# Reading a minibinder's interface with a ribonucleotide reductase stimulatory protein

The target is a ribonucleotide reductase stimulatory protein from Caudoviricetes, the tailed bacteriophages.

Target sequence, possibly one domain of the protein: MDNILIAYKSLGGNCDRVIKKLGIGGFKIDGDNIYDFNDDSKFYLLIPTYEEEWIGDAWDFMDDYHENCLGIIGSGNFNFGDDMFIFTANDMSKKYNIPVIYSIENFGNKKDINNIKELLQIN

Starting binder, a 65-residue helical miniprotein: PSELEELRKYFKELIQKYTPEEAMRIIIRIVEYFMNNHDGDDDDDDEYYIMFQYFLLYLQEMMRQ

The site on the target includes a basic helical patch (R17, K20, K21), a glycine-rich loop (G12, G13), acidic E51 and the aromatic residues Y50, W54, F80 and F107. The binder meets it with helices 2 and 3 and their connecting loop. All structures and binding outcomes here are computed, not measured. Each variant is built on the best design so far, called the parent, and compared with it.

## 1. L57T+L59T

In helix 3, L57 rests against target N77 and F80, while L59 makes no lasting target contact. The binder with both changes should bind more avidly than the parent, and it becomes the new parent.

T57 still touches target F80 and now hydrogen-bonds to target N77, while binder Y54 reaches target N79. A small hydroxyl side chain plausibly suits this partly polar spot, though L59T may also contribute.

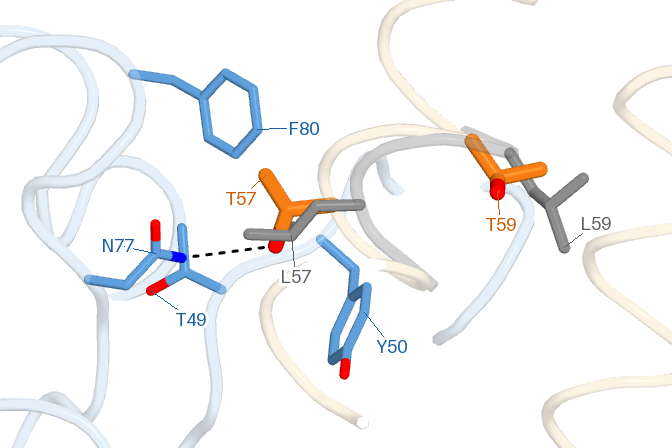
L57T+L59T near target N77 and F80, with old side chains gray, new ones orange and target residues blue. Here and below, any dashes link polar atoms that lie close in one sampled model; the text follows the consensus of the predictions, so the two can differ.

## 2. I28L+Q53H

I28 in helix 2 touches target W54. Q53 in helix 3 hydrogen-bonds to target N14 and Y50 and lies against target N77 and N106. This variant's predicted binding is worse, so the parent stays.

L28 keeps target W54 and adds target L11, but H53 engages only target N77. The rigid imidazole probably cannot bridge the partners that glutamine's flexible amide reaches.

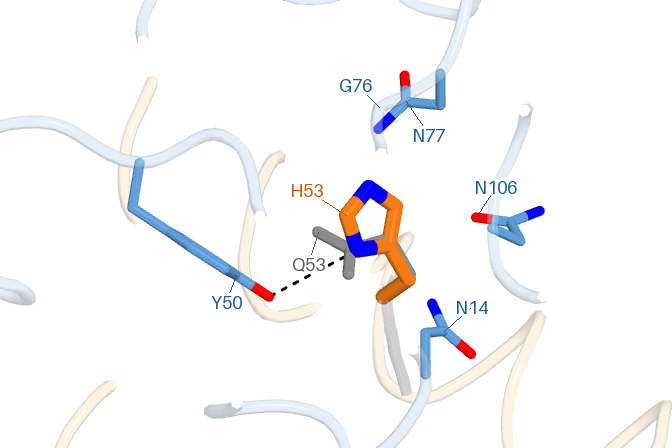
Q53H among target N14, Y50, N77 and N106.

## 3. D41L+E61F

Loop residue D41 only grazes the target's basic patch, and E61 in helix 3 sits near the like charge of target E51. According to the prediction, these changes make the binder better at holding the target, and both are carried forward.

L41 lies against target K20 and K21, whose long hydrocarbon stems can accept a nonpolar neighbor. F61 meets target F80 and M84, and binder R64 gains contact with target M84 and F87. Added nonpolar contact and relief of charge repulsion are likely reasons, but the two changes cannot be credited separately.

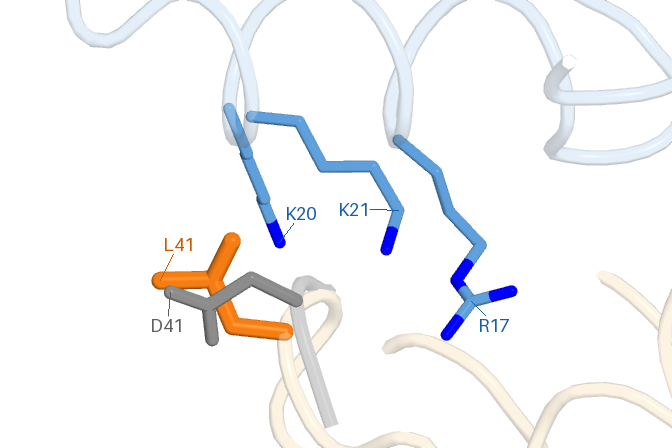
D41L beside target R17, K20 and K21.

## 4. R25E+D46G

R25 in helix 2 leans on target W54. D46 in helix 3 forms a salt bridge with target R17 and touches target F107. This variant should bind far less avidly than the parent and is dropped.

E25 retains the tryptophan contact, but G46 hardly reaches its old partners, and binder G40 loses its backbone hydrogen bond to target R17. Glycine removes a charge pair and may also loosen the helix.

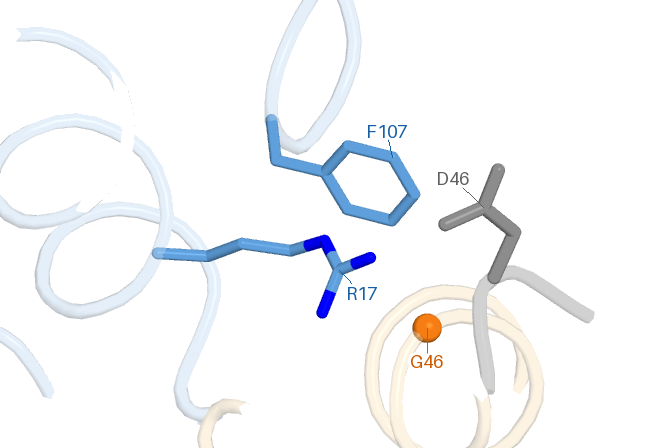
D46G beside target R17 and F107.

## 5. D43L+Y49V

In helix 3, D43 pairs with the charge of target K21, and Y49 covers target G13, R17 and F107. Computed binding is much worse than the parent's, so neither change is kept.

L43 has no stable target partner, and V49 touches target G13, N14 and R17 but misses F107. Losing a salt bridge together with the ring's reach probably explains the drop.

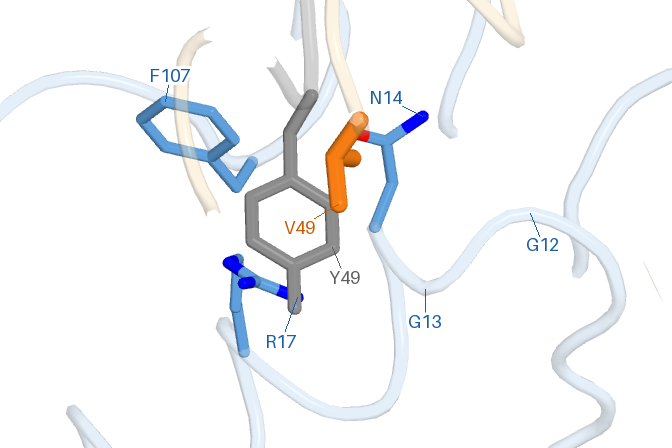
Y49V near target G13, N14, R17 and F107.

## 6. E21W+F52M

E21 in helix 2 touches target W54, while F52 in helix 3 just brushes target G12. The prediction makes this binder far worse at holding the target, and the parent stands.

W21 still meets target W54, M52 has no lasting target contact, and the binder shifts on the site. Its loop loses the G40 hydrogen bond to target R17 and the L41 contact with target K20. Either added bulk or altered packing within the binder could cause the shift.

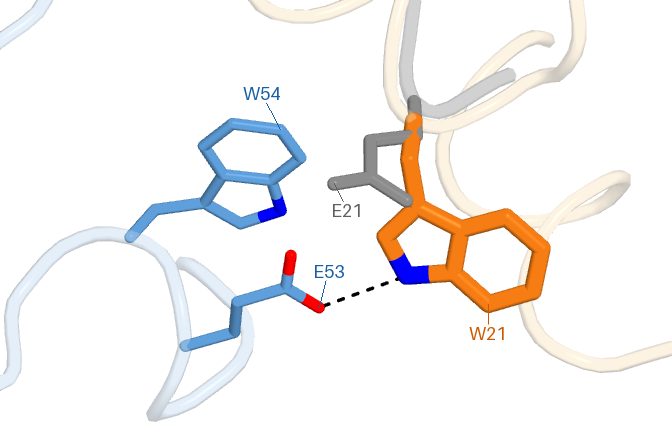
E21W beside target E53 and W54.

## 7. D45T+Q60M

In helix 3, D45 skims target R17, while Q60 touches target Y50 and hydrogen-bonds to the backbone of target E51. The variant is expected to bind less avidly and is set aside.

T45 remains peripheral. M60 lies against target T49 and Y50 but lacks the amide that bonded to the backbone, a likely cost. The salt bridge from binder D43 to target K21 also disappears.

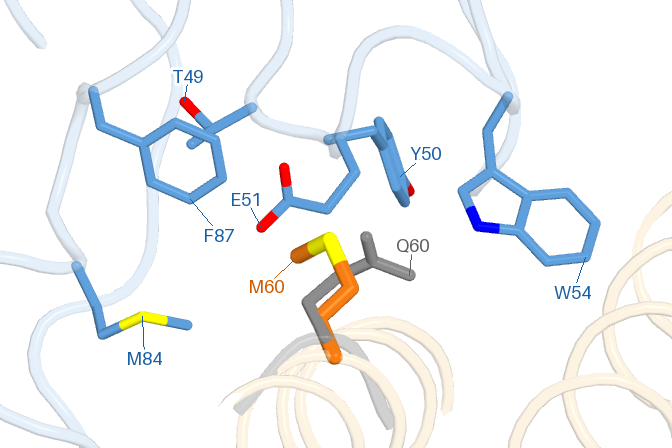
Q60M near target T49, Y50 and E51.

## 8. T57H+Y58V

In the current parent, T57 sits against target N77 and F80, without its earlier hydrogen bond, and Y58 also touches target F80. Modelled binding is judged worse, so the parent remains.

Both new residues reach target F80, and H57 hydrogen-bonds to the backbone of target T49. However, binder Y54 leaves target N79, and binder R64 leaves target M84 and F87. The new bond apparently fails to repay these neighboring losses.

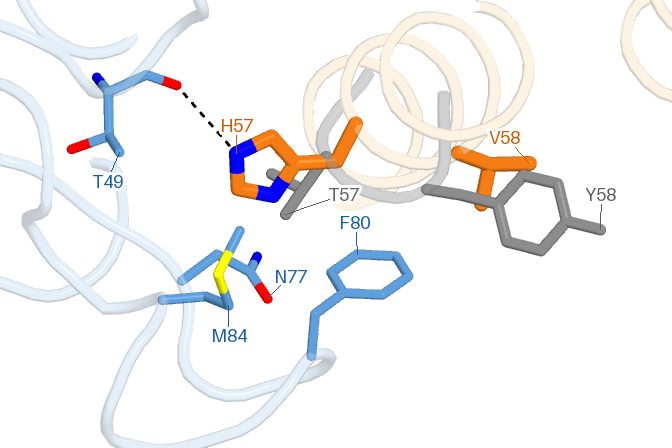
T57H+Y58V near target T49, N77, F80 and M84.

## 9. Q60L+R64D

Q60 touches target Y50 and bonds to the backbone of target E51. Near the end of helix 3, R64 forms a salt bridge with that glutamate and rests on target M84 and F87. According to the prediction, the changes greatly weaken the binder's hold, and they are discarded.

L60 touches target Y50 and W54 without the hydrogen bond, while D64 disengages. Placing an acid near target E51 probably turns attraction into repulsion.

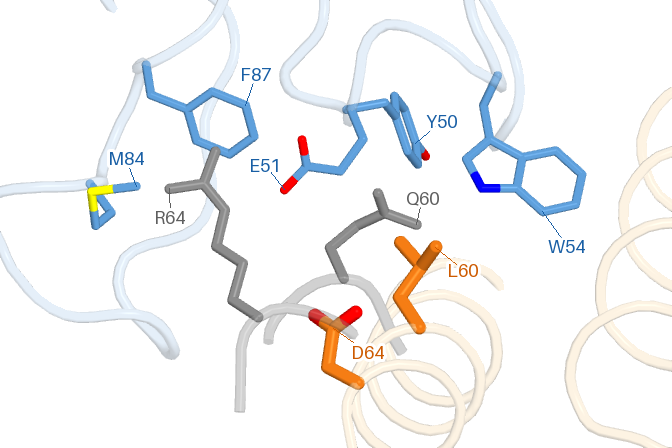
Q60L+R64D near target Y50, E51, W54, M84 and F87.

## 10. E21K+R25K

E21 and R25, a turn apart in helix 2, both lie against target W54. This variant should bind about as avidly as the parent, which is retained.

Both lysines keep the tryptophan contact, and the binder's new K21 forms a salt bridge with target E53. That pair brings no evident gain, perhaps because water competes for it. Side-chain stems may matter more here than charges.

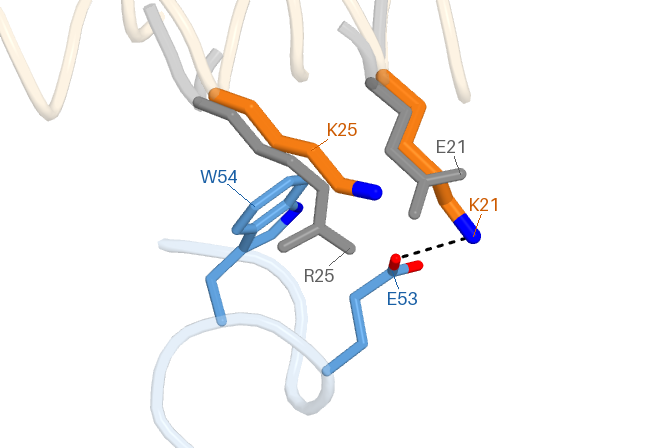
E21K+R25K beside target E53 and W54.

## 11. L41W+D46I

L41 rests on target K20 and K21, while D46 pairs with target R17 and touches target F107. Predicted binding falls far below the parent's, and the variant is dropped.

W41 makes only glancing contact, and I46 keeps target F107 but cannot form the salt bridge. Binder G40 also loses its bond to target R17. As in variant 4, removing the acid seems to unsettle this region, and the bulky indole may add to the problem.

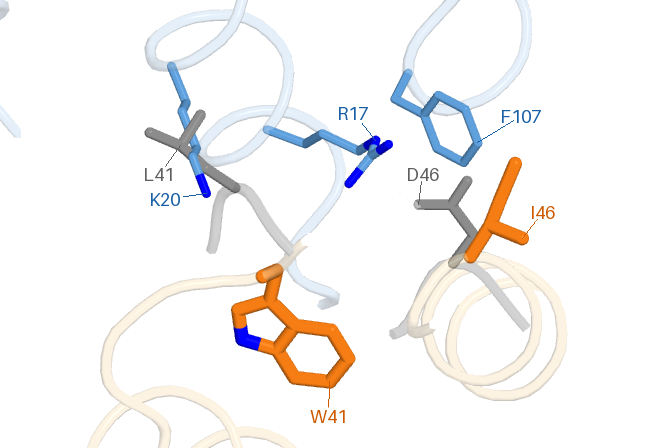
L41W+D46I near target R17, K20 and F107, with the parent overlaid on the new pose.

## 12. G40E+F55Q

Loop residue G40 hydrogen-bonds through its backbone to target R17, while F55 in helix 3 has no regular target contact. The prediction leaves this binder much worse at holding the target, so the parent stays.

E40 keeps the bond and adds a salt bridge to target K20, although distant contacts with target Y50, N77 and F87 disappear. The local contacts do not explain the result. The loop may need glycine's flexibility, or F55 may support the binder's fold.

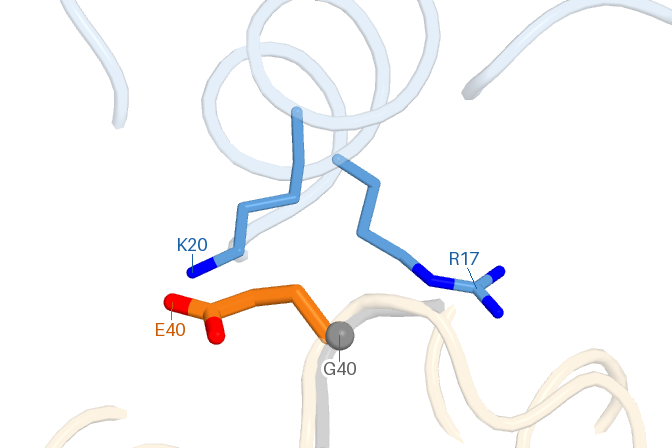
G40E beside target R17 and K20.

## 13. V31T+T57W

V31 in helix 2 touches target G12, and T57 meets target N77 and F80. The variant should bind far less avidly than the parent and is not kept.

T31 retains its contact. W57 spreads across target T49, Y50, N77, F80 and M84 and bonds to the T49 backbone, but binder R64 loses target M84 and F87. The large ring may gain its contacts by displacing its neighbors.

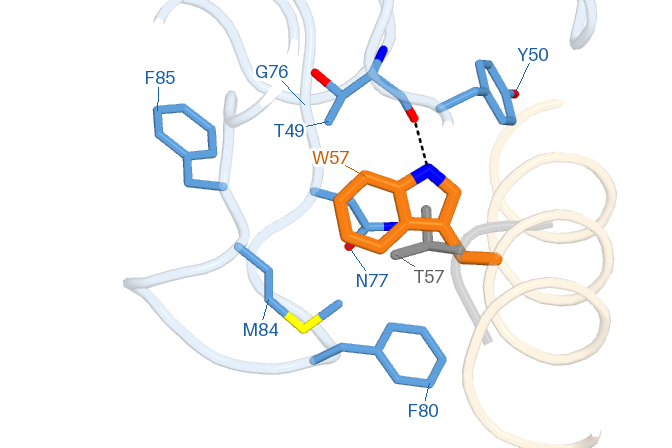
T57W among target T49, Y50, N77, F80 and M84.

## 14. L56S+R64T

L56 in helix 3 lies against target Y50, while R64 pairs with target E51 and touches target M84 and F87. Computed binding is judged far worse, leaving the parent in place.

S56 still touches target Y50 and adds a hydrogen bond to it. T64 touches only target E51, without a salt bridge. The shorter side chains probably sacrifice too much nonpolar surface, along with arginine's charge.

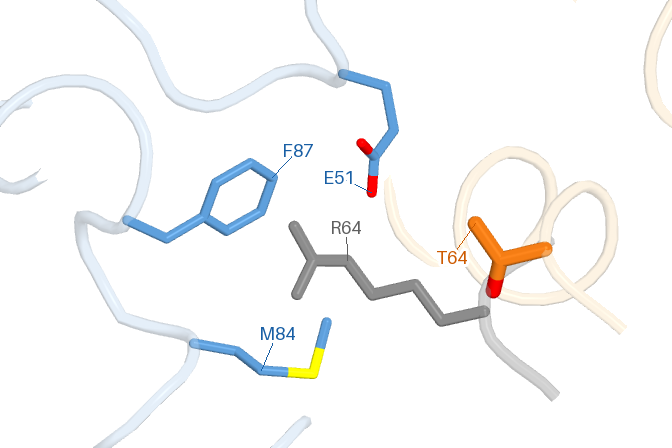
R64T near target E51, M84 and F87.

## 15. T57W+Q60L

T57 contacts target N77 and F80, and Q60 engages target Y50 and the E51 backbone. According to the prediction, this pair makes the binder's hold much weaker, and it is discarded.

W57 again spreads widely, now reaching target G76 and F85, while L60 touches target E51 and F87. The backbone hydrogen bond is gone, and binder L56 loses target Y50. Extra bulk appears a poor substitute for the parent's fit.

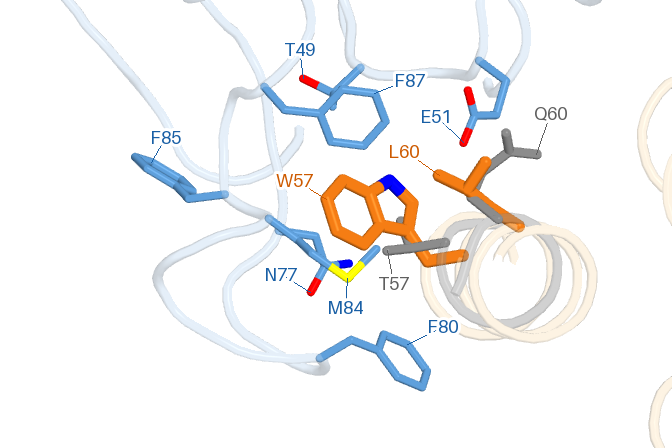
T57W+Q60L among target E51, N77, F80, F85 and F87.

## 16. D46E+Y54F

D46 pairs with target R17 and touches target F107, while Y54 in helix 3 rests on target N79 and F80. The variant is expected to bind less avidly, so the parent stands.

Both replacements keep those partners, and E46 also pairs with target K21, while binder D43 switches from target K21 to R17. The contacts give no clear cause. The longer acid may distort the charge network, or the tyrosine hydroxyl may matter.

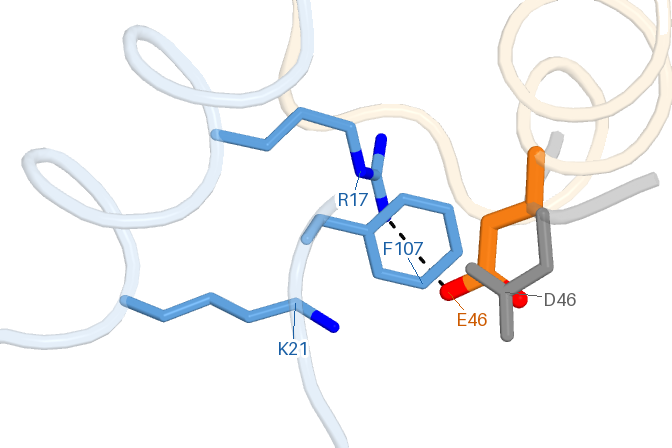
D46E beside target R17, K21 and F107.

## 17. E6K+I50L

E6 in helix 1 has no lasting target contact, and I50 in helix 3 touches target F107. Predicted binding is roughly equivalent to the parent's, and the parent is kept.

K6 stays off the interface. L50 keeps target F107 and adds target N106, while binder D43 loses its salt bridge to target K21. Position 50 seems to tolerate either aliphatic side chain.

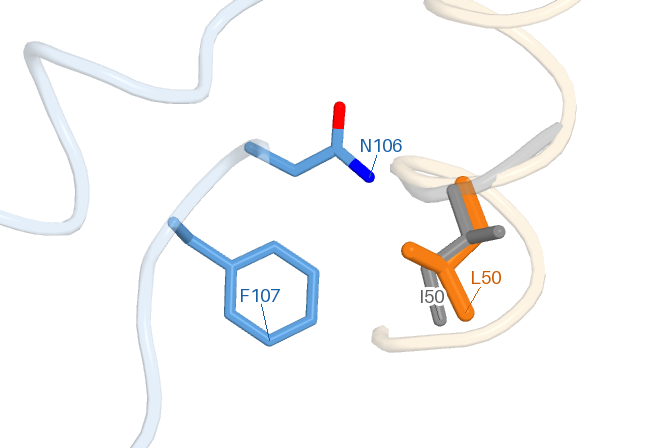
I50L beside target N106 and F107.

## What the target wants from a binder

The best design is variant 3, carrying D41L+L57T+L59T+E61F. It is predicted to bind far better than the starting binder, and its interface is modelled with confidence.

Final sequence: PSELEELRKYFKELIQKYTPEEAMRIIIRIVEYFMNNHDGLDDDDDEYYIMFQYFLTYTQFMMRQ

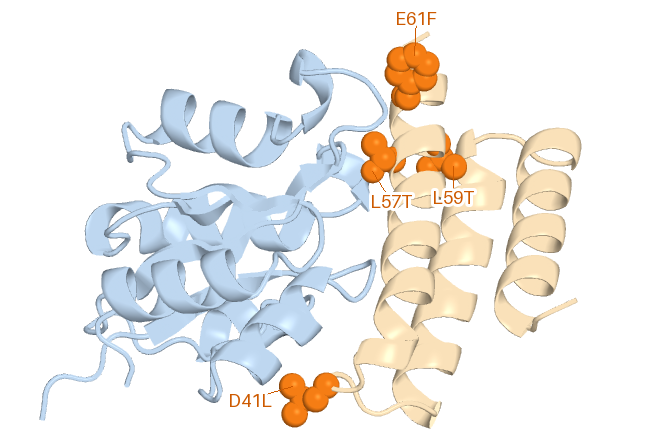
The final complex, with the target pale blue, the binder pale orange and the side chains changed by D41L+L57T+L59T+E61F as orange spheres.

Because the changes come in pairs, preferences at single positions are inferences. At the target's basic patch, the predictions favor binder aspartates at 43 and 46, glycine at 40 and leucine at 41 against the lysine stems. Nearby, they favor covering target F107 with an aromatic residue at binder position 49 and isoleucine or leucine at 50.

Further along helix 3, they favor hydrogen-bonding glutamines at 53 and 60, leucine at 56 against target Y50, and a small threonine at 57. Binder aromatics at 54, 58 and 61 gather around target F80, while arginine at 64 supplies both a charge for target E51 and contact with target M84 and F87. Binder positions 21 and 25 accept lysines against target W54.

The predictions disfavor removing or lengthening the binder's acid at 46, placing large rings at 21, 41 or 57, trading the amide at 60 for a nonpolar group, and shortening R64 or reversing its charge. Extra contacts at one position are no sign of better predicted binding when they cost those around it.